# A nanobody against a RiboL-PSP-HEPN domain-containing protein

The nanobody covers a mostly helical surface on its target, a RiboL-PSP-HEPN domain-containing protein from Micrococcales. Stretches from the beginning, middle and end of the target chain meet there, placing leucines and aromatic rings among charged side chains, most of them acidic. Every structure and binding outcome described here is computed, not measured.

Target sequence: MLRPLILLIEEPEGVSAEALGWLCRLLVVRSCGHLEQTVKHCLRGYVQEKSGGYVRSFSLTWLEKSRNPTPDALSGVLGRFDMSLSDDWIAFLAENDSLLHDDLSALVNMRNRIAHGENEGLKRERALKLAYSTLAIADWWITSFNPLQRF

Starting nanobody: EVQLVESGGGLVEAGGSLRLSCVASGLTFSAHLMAWFRQVPGQEREFVSHIDAFGIKTYYADSVKGRFTISRDNAKNAMYLQMNELKPDDTAVYYCAAHKGAWPGDYGPGSYDFWGQGTQVTVSS

Predicted structure:
């Protein structure tokens, strides 16, 4: 879903300036949702691999709750499973002068502002930057928690 | 330490083809837009092509469009440049470059943080 929307925004042939603004807001919302679902999927796979029985059932129920995917919130969730996972996440976000940390924080903030009707000044370039950073972050999660690869 | 290592350069006759490779280490490859630049001695580095971190969009300089194809394989931490219908004017040192981010704010060489050592491409007439 994100790739077709990104391509449309990168080359918005026949798209009015007003419609492009709506697409950029949609890209931010969808990017945030994509990361939320990626994180949930990865954590479910981890729980299924590392637990069984009643513990697995309770853990999977807890994972159904929606969470804002802020740097700190995800660090907290990872730390409940394994502090080394939280440390790896922090180190990853700190790469390149904390570029991904700052973009993730901006993504969540912008999504919340759009939900409250505050969508002033979202530019095409900013929406694309946040979306590509989101894809990089989601890829880190998939690579770190690939449910088909056992430790 | 970030390292970008180019390979695949060499001498080729006009009309021939070459495939350049760039292998990256010391960075999270899928977090970086990648580019090829080239330089003839005595001239400024010239943009050739770039590819975003996930291969969604590619861009080419007009002088190479239709003849060169950029690609990447994130599983191998590698980027490639397939160069077809080579001309003597394509003779240059080709550089692999990595942007700090996954999306380019700017296409000029000043916006790239990491560079390879270059590989020579020589096209004879």
């Amino acid at each position: 879903m994100l790739r077709p929307l990104i391509l449309l925004i990168e080359e918005p042939e026949g798209v009015s300036a007003e419609a492009l603004g709506w697409l950029c807001r949609l890209l931010v919302v969808r990017s945030c949702g994509h990361l939320e679902q990626t994180v949930k999927h990865c954590l479910r796979g981890y729980v299924q691999e590392k637990s069984g029985g009643y513990v697995r059932s309770f853990s999977l129920t807890w994972l159904e709750k929606s969470r804002n995917p802020t740097p700190d919130a995800l660090s907290g969730v990872l730390g409940r499973f394994d502090m080394s996972l939280s440390d790896d996440w922090i180190a990853f976000l700190a790469e390149n002068d904390s570029l991904l940390h700052d973009d993730l924080s901006a993504l969540v903030n912008m999504r919340n502002r759009i939900a409250h009707g505050e969508n002033e000044g979202l530019k095409r370039e900013r929406a694309l930057k946040l979306a590509y950073s989101t894809l990089a972050i989601a890829d880190w999660w998939i690579t770190s928690f690939n449910p088909l690869q056992r430790f | 330490e970030v390292q970008l290592v180019e390979s695949g350069g060499g001498l080729v006759e006009a009309g021939g083809s070459l495939r350049l490779s760039c292998v990256a280490s010391g960075l999270t490859f899928s977090a970086h837009l990648m580019a090829w630049f080239r330089q003839v001695p005595g001239q400024e580095r010239e943009f050739v092509s770039h590819i975003d971190a996930f291969g969604i969009k590619t861009y080419y300089a007009d002088s190479v469009k239709g003849r060169f194809t950029i690609s990447r394989d994130n599983a191998k931490n590698a980027m490639y440049l397939q160069m077809n219908e080579l001309k003597p004017d394509d003779t240059a040192v080709y550089y692999c470059a990595a942007h700090k981010g996954a999306w380019p704010g700017d296409y000029g060489p000043g916006s790239y943080d990491f560079w390879g050592q270059g590989t020579q491409v020589t096209v004879s007439s």

All three of the binder's recognition loops, the CDRs, reach the target in the starting model. CDR1 lies against target Phe92, Glu95 and Asp139. CDR2 spans the target's N-terminal stretch and the helix bearing Tyr132, a residue that CDR3 also touches. Each step mutates the working design, meaning the best design so far, and is compared with it.

## Step 1: S30G/K57I

After S30G/K57I, the binder is predicted to hold the target far more loosely than the starting design does. Binder Ser30 normally hydrogen-bonds to target Asp139, and binder Lys57 forms a salt bridge with target Glu11. The variant cannot be placed reliably. Neither new residue can supply the old side-chain interaction, so either loss could matter. Both mutations are dropped.

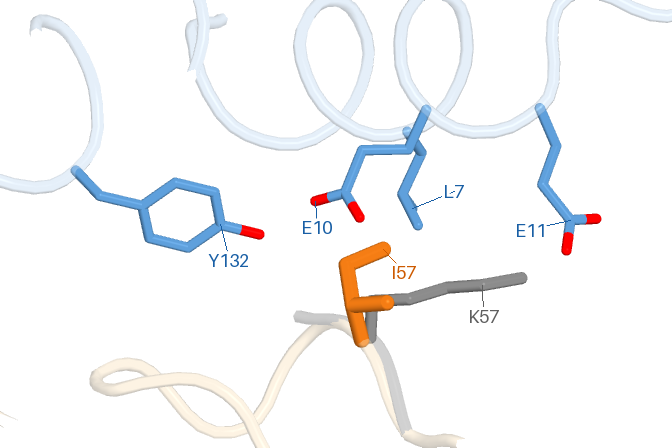
K57I, laid onto the earlier pose, with the old side chain gray, the new one orange and target Leu7, Glu10, Glu11 and Tyr132 blue. Each close-up shows one of several predicted models, with close polar atoms joined by dashes; only those that persist from model to model count as bonds in the text.

## Step 2: Y59A/G101N/A102I

Carrying Y59A/G101N/A102I, the binder is expected to attach much less firmly. In the working design, Ala102 rests on target Tyr132, Gly101 grazes target Leu99 and Tyr59 has no stable partner. No dependable complex emerges for the variant. Crowding in CDR3 is plausible, but the mutations cannot be separated, and none is kept.

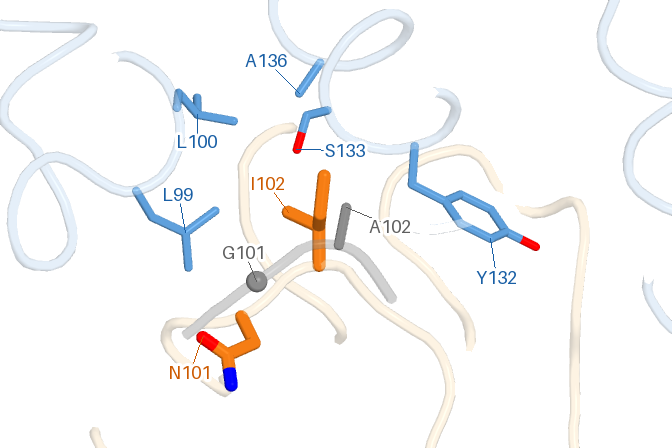
A102I and G101N beside target Leu99, Leu100, Tyr132, Ser133 and Ala136.

## Step 3: T28S/A31L/D52I

Scoring T28S/A31L/D52I suggests much poorer binding. Beforehand, binder Thr28 touches target Phe92 and hydrogen-bonds to Glu95, binder Ala31 brushes target Leu100 and Ala136, and binder Asp52 hydrogen-bonds to target Tyr132. The variant's position is uncertain. Isoleucine cannot replace that last bond, and leucine may be too large at position 31. The starting design stays.

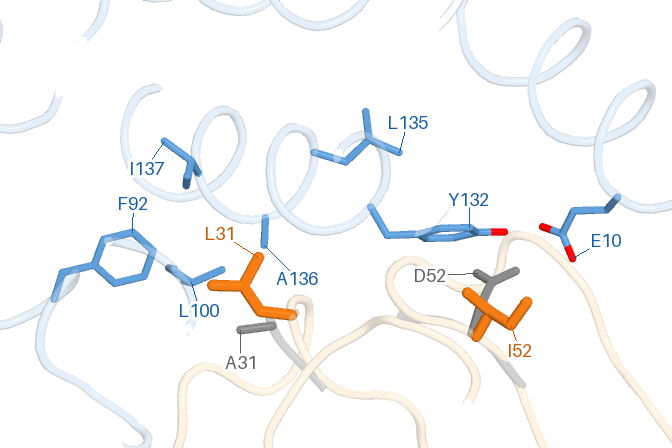
A31L and D52I, laid onto the earlier pose, near target Glu10, Leu100, Tyr132 and Ala136.

## Step 4: T28F/W103R

The model output for T28F/W103R is improved binding. Binder Phe28 gives up threonine's hydrogen bond to target Glu95 but keeps Phe92 and reaches Asp139 and Trp140, bringing its ring to an aromatic patch.

At binder position 103, tryptophan lies against target Glu125, Leu128, Lys129 and Tyr132. Arginine retains Leu128 and Tyr132 and forms salt bridges with target Glu10 and Glu125. A close approach of like charges, binder Asp52 and target Glu10, also disappears. Either mutation could supply the gain, and both enter the working design.

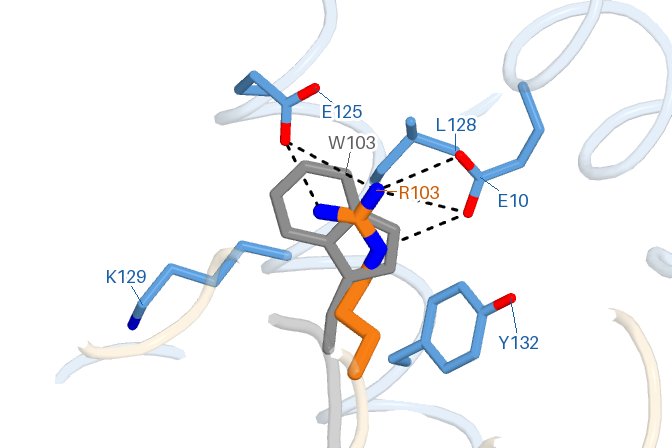
W103R among target Glu10, Glu125, Leu128, Lys129 and Tyr132.

## Step 5: F28Y/I56Y

After F28Y/I56Y, the modelled hold on the target is far looser than the working design's. Binder Phe28 occupies the aromatic patch, while binder Ile56 nestles among target Arg3, Ile6, Leu7 and Tyr132. With tyrosine at both positions, no convincing arrangement is found. Either site may lack room for the added bulk or a partner for the hydroxyl. The pair is discarded.

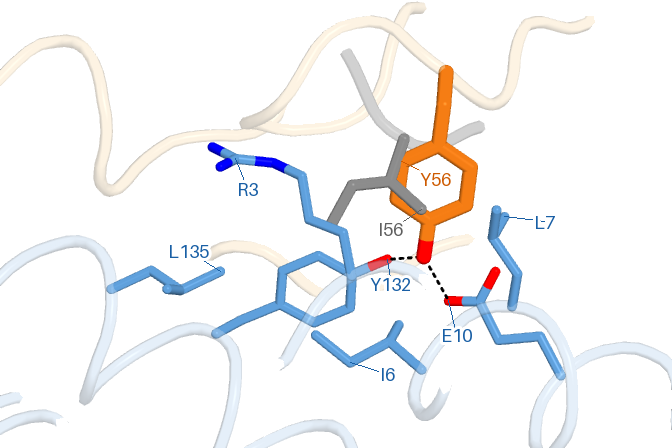
I56Y with target Arg3, Ile6, Leu7, Glu10, Tyr132 and Leu135.

## Step 6: T58P

Carrying T58P, the binder is predicted to attach more firmly. Neither threonine nor proline makes lasting contact with the target here, so the contacts do not explain the gain. Proline restricts the backbone and might steady the neighbouring CDR2 residues Ile56 and Lys57. The working design now carries T28F/T58P/W103R.

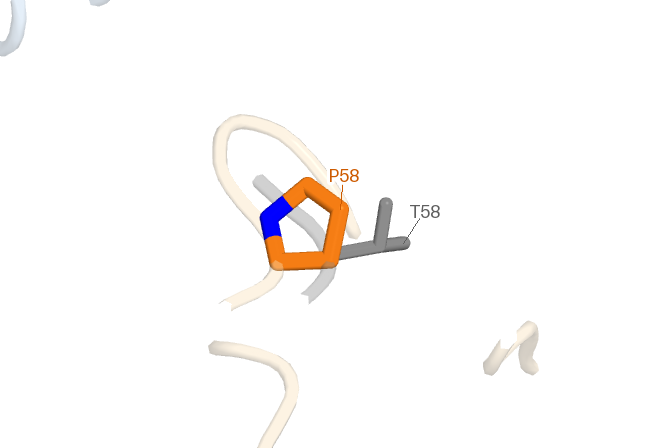
T58P, with no target residue near enough to be drawn.

## Step 7: Y59R/K100E/F114Y

Scoring Y59R/K100E/F114Y points to much poorer predicted binding. Binder Lys100 lies against target Asn96 and Leu99, whereas glutamate keeps only Asn96. Binder position 59 skims target Glu10 before and after, and binder position 114 loses its faint touch on target Asn96. Reversing a positive charge near an acidic surface may be costly, though K100E is not tested alone. All three are dropped.

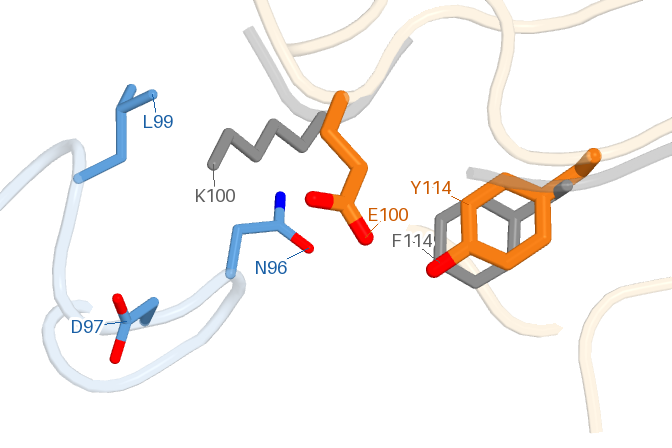
K100E and F114Y near target Asn96, Asp97 and Leu99.

## Step 8: R103W

For R103W, the model reports impaired binding. The restored tryptophan again lies against target Glu125, Leu128, Lys129 and Tyr132, and binder Lys57 gains contact with target Leu7, but the salt bridges to target Glu10 and Glu125 vanish. In this background, those bridges appear to be worth more than the ring's packing, even though the arginine sits near the like charge of target Arg124. Arg103 stays in the working design.

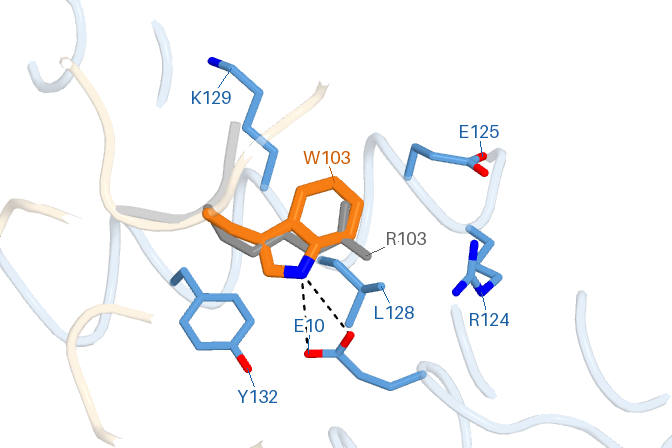
R103W with target Glu10, Arg124, Glu125, Leu128, Lys129 and Tyr132.

## Step 9: F54I/G101L/R103Q

After F54I/G101L/R103Q, the binder is expected to grip far more loosely. The working design's Phe54 covers target Leu135 and Ala136 and makes a backbone hydrogen bond to target Arg3. The variant, which has no trustworthy placement, removes that ring, enlarges binder Gly101 beside target Leu99 and neutralizes the salt-bridging binder Arg103. Any of these could contribute, and none is retained.

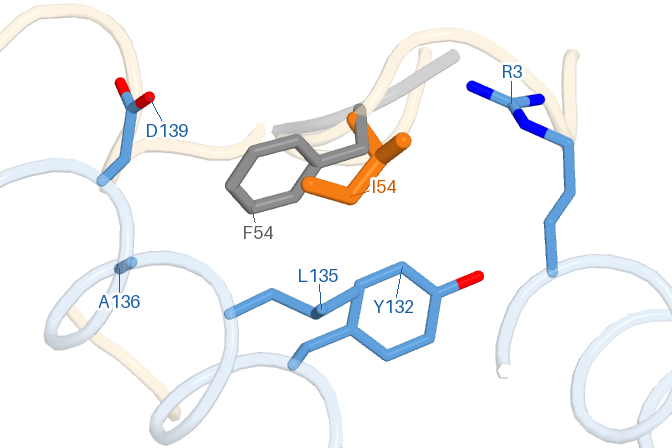
F54I, laid onto the earlier pose, against target Arg3, Tyr132, Leu135, Ala136 and Asp139.

## Step 10: F28T

With F28T, the computed attachment is much less firm. Threonine still touches target Phe92 and recovers its hydrogen bond to Glu95, but no longer reaches Asp139 or Trp140. Elsewhere, binder Lys57 and Lys100 lose their packing against target Glu10 and Asn96 respectively, while binder Tyr107 gains target Leu99. This reversion isolates the value of binder Phe28, which stays: covering the aromatic patch seems to outweigh the hydrogen bond.

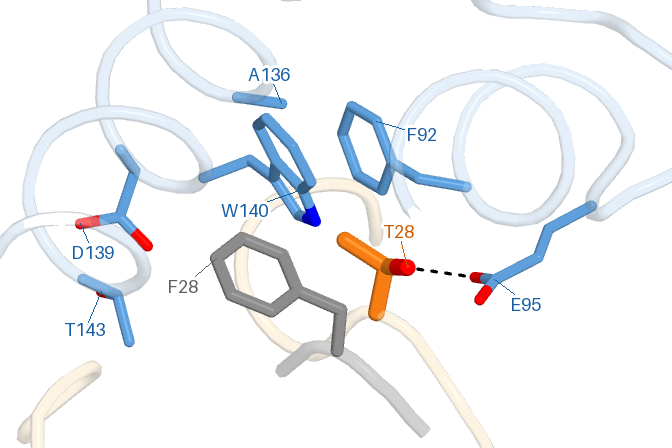
F28T beside target Phe92, Glu95, Asp139 and Trp140.

## Step 11: G55S/K100R/G101A

Scoring G55S/K100R/G101A suggests far poorer binding. Binder Gly55 and Gly101 lightly touch target Arg3 and Leu99 respectively, and binder Lys100 meets target Asn96 and Leu99. Although the mutations are chemically modest, the model cannot settle on a complex. The glycines may permit turns or close approaches that other residues hinder, but the arginine could also be responsible. The set is rejected.

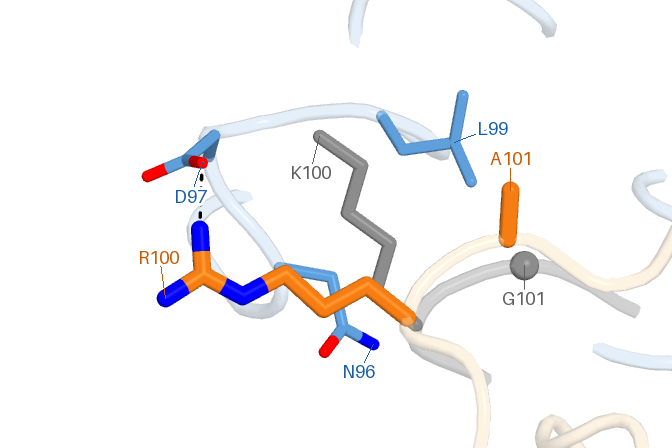
K100R and G101A next to target Asn96, Asp97 and Leu99.

## Step 12: S30F

The model output for S30F is severely impaired binding. Binder Ser30 sits against target Asp139 and hydrogen-bonds to it, whereas the phenylalanine variant has no well-defined bound position. A large nonpolar ring cannot donate that bond and probably does not fit where the serine does. Serine is retained.

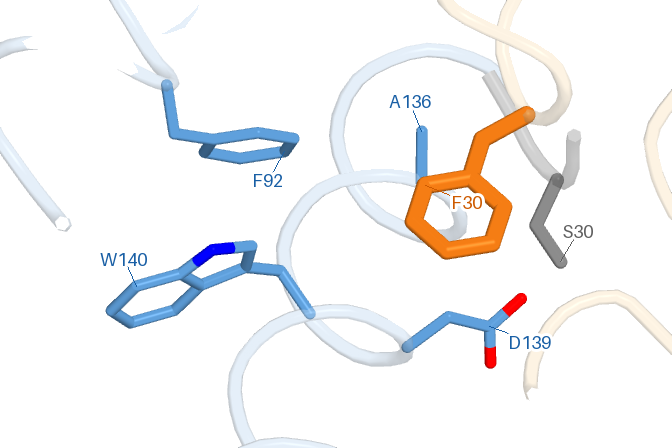
S30F near target Phe92, Ala136, Asp139 and Trp140.

## Step 13: F28M

After F28M, the binder is predicted to hold on more loosely than the working design does. Methionine touches the same target residues as phenylalanine, namely Phe92, Asp139 and Trp140, so its partners alone do not explain the decline. A flexible chain may match this patch less well than a flat ring, although it costs less than threonine does. The binder keeps Phe28.

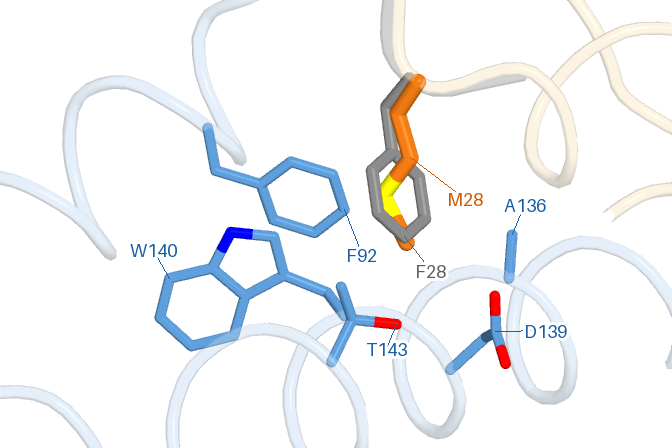
F28M against target Phe92, Ala136, Asp139, Trp140 and Thr143.

## Step 14: A102Q

Carrying A102Q, the binder is expected to attach less firmly. Both alanine and glutamine rest on target Tyr132, and the longer side chain finds no new partner. Partly burying an amide without a compensating hydrogen bond could account for the loss. Alanine stays.

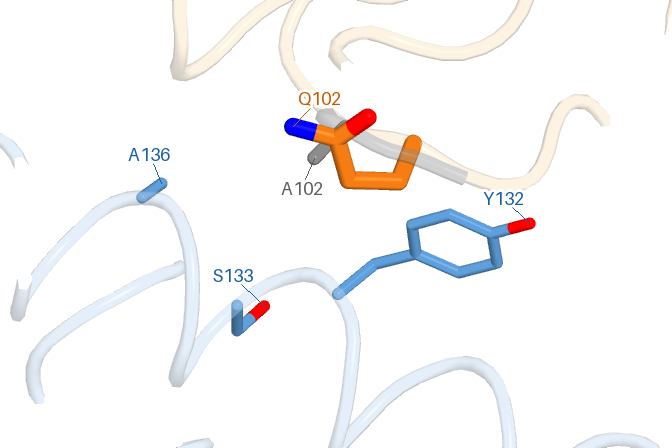
A102Q beside target Tyr132, Ser133 and Ala136.

## Step 15: A53G/R103W/Y107R

Scoring A53G/R103W/Y107R suggests better binding. Binder position 103 gives up its salt bridges and its proximity to target Arg124. The tryptophan lies against target Leu99, Lys129 and Tyr132, a different seat from that in step 8. Binder Pro104 gains target Tyr132, binder Lys57 trades target Glu10 for Leu7, and binder Ser30 loses packing against target Asp139 while keeping its hydrogen bond.

Binder positions 53 and 107 have no persistent target contact before or after. Since R103W alone is unfavorable, one or both of its companions probably help indirectly, perhaps through loop shape or overall charge. All three mutations join the working design.

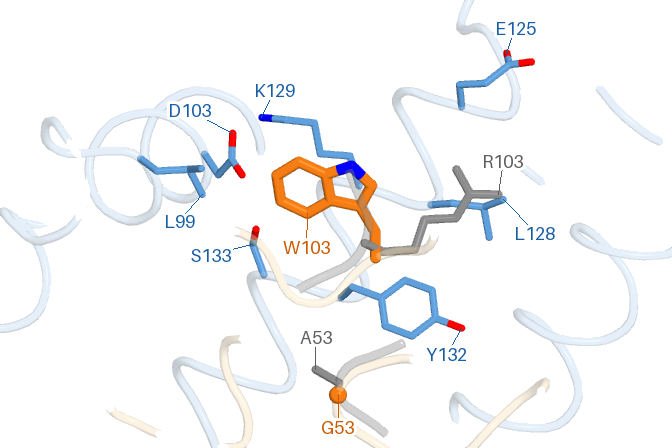
R103W and A53G with target Leu99, Asp103, Glu125, Leu128, Lys129 and Tyr132.

## Step 16: D52I

For D52I, the model reports greatly impaired binding. In the working design, Asp52 is again close to target Glu10 and hydrogen-bonds to target Tyr132. Isoleucine removes the charge conflict and still touches the tyrosine, but loses the bond. Binder Ile56, Lys57 and Pro104 also lose contact with target Ile6, Leu7 and Tyr132 respectively. The aspartate appears to organize the packing around it, and it is kept.

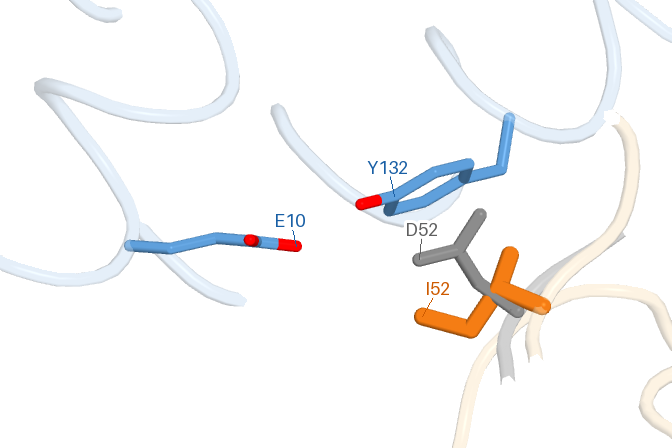
D52I with target Glu10 and Tyr132.

## Step 17: D52Q/I56K/A102V

After D52Q/I56K/A102V, the predicted hold is far looser. All three original binder residues touch target Tyr132, and the variant yields no credible complex. Glutamine may disturb the hydrogen bond, lysine brings a charge to a largely nonpolar site beside target Arg3, and valine adds branching where alanine fits. Their separate effects are unknown, and the working design is unchanged.

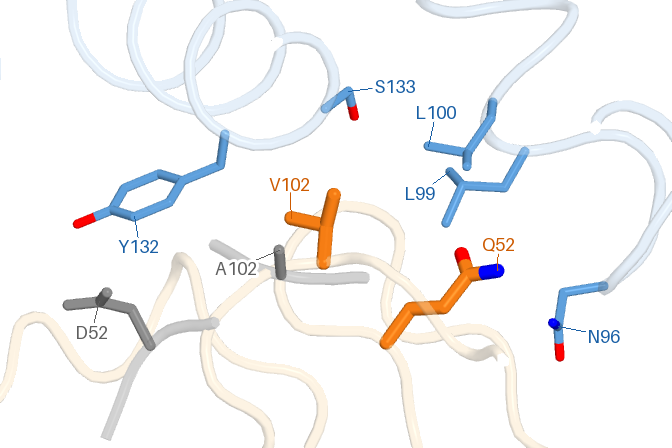
A102V and D52Q with target Asn96, Leu99, Leu100, Tyr132 and Ser133.

## Step 18: G55H/W103F/F114D

Carrying G55H/W103F/F114D, the binder is modelled as attaching much less firmly. Beforehand, binder Gly55 makes a backbone hydrogen bond to target Arg3, binder Trp103 spans target Leu99, Lys129 and Tyr132, and binder Phe114 just reaches target Asn96. Where the variant sits is unresolved. A crowded turn, a smaller ring or an added negative charge could each be at fault. None is carried forward.

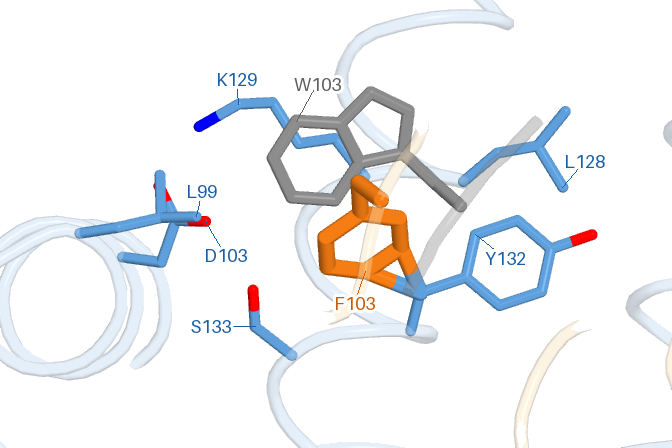
W103F among target Leu99, Asp103, Leu128, Lys129, Tyr132 and Ser133.

## The resulting design: T28F/A53G/T58P/Y107R

The best design overall is the one from step 15, with binder position 103 back at its original tryptophan. It is predicted to bind far better than the start, and its interface is modelled with confidence.

Final sequence: EVQLVESGGGLVEAGGSLRLSCVASGLFFSAHLMAWFRQVPGQEREFVSHIDGFGIKPYYADSVKGRFTISRDNAKNAMYLQMNELKPDDTAVYYCAAHKGAWPGDRGPGSYDFWGQGTQVTVSS

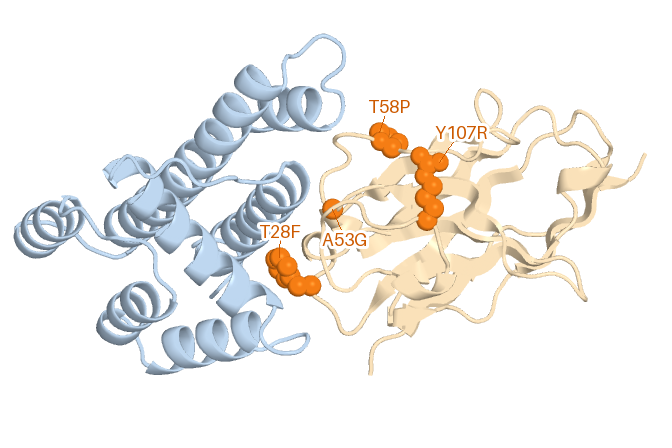
The whole final complex, with the target pale blue, the binder pale orange and side chains that differ from the start as orange spheres.

## What this target wants from a binder

In CDR1, the predictions favor phenylalanine at position 28, against target Phe92 and Trp140, over methionine and especially threonine. At binder position 30 they favor a small hydrogen-bond donor, serine, facing target Asp139.

Target Tyr132 is the hub of the modelled interface. The preferred binder surrounds it with a hydrogen-bonding Asp52, an aliphatic Ile56, a small Ala102 and the rings of Trp103 and Pro104. Binder position 103 depends on context: salt-bridging arginine wins the direct comparison, but tryptophan together with Gly53 and Arg107 does better still. Binder Pro58 is also favored, despite having no steady target contact.

The remaining modelled contacts come from binder Phe54 on target Leu135 and Ala136, the CDR2 backbone bonded to target Arg3, binder Lys57 paired with target Glu11, and binder Lys100 on target Asn96 and Leu99. These residues, like binder Gly55 and Gly101, are mutated only in combinations, so the case for keeping each is less direct.

The predictions argue against bulk at binder position 30, a long polar side chain at 102, and trading the hydrogen bond of Asp52 for a nonpolar contact, even though that aspartate lies beside a like charge.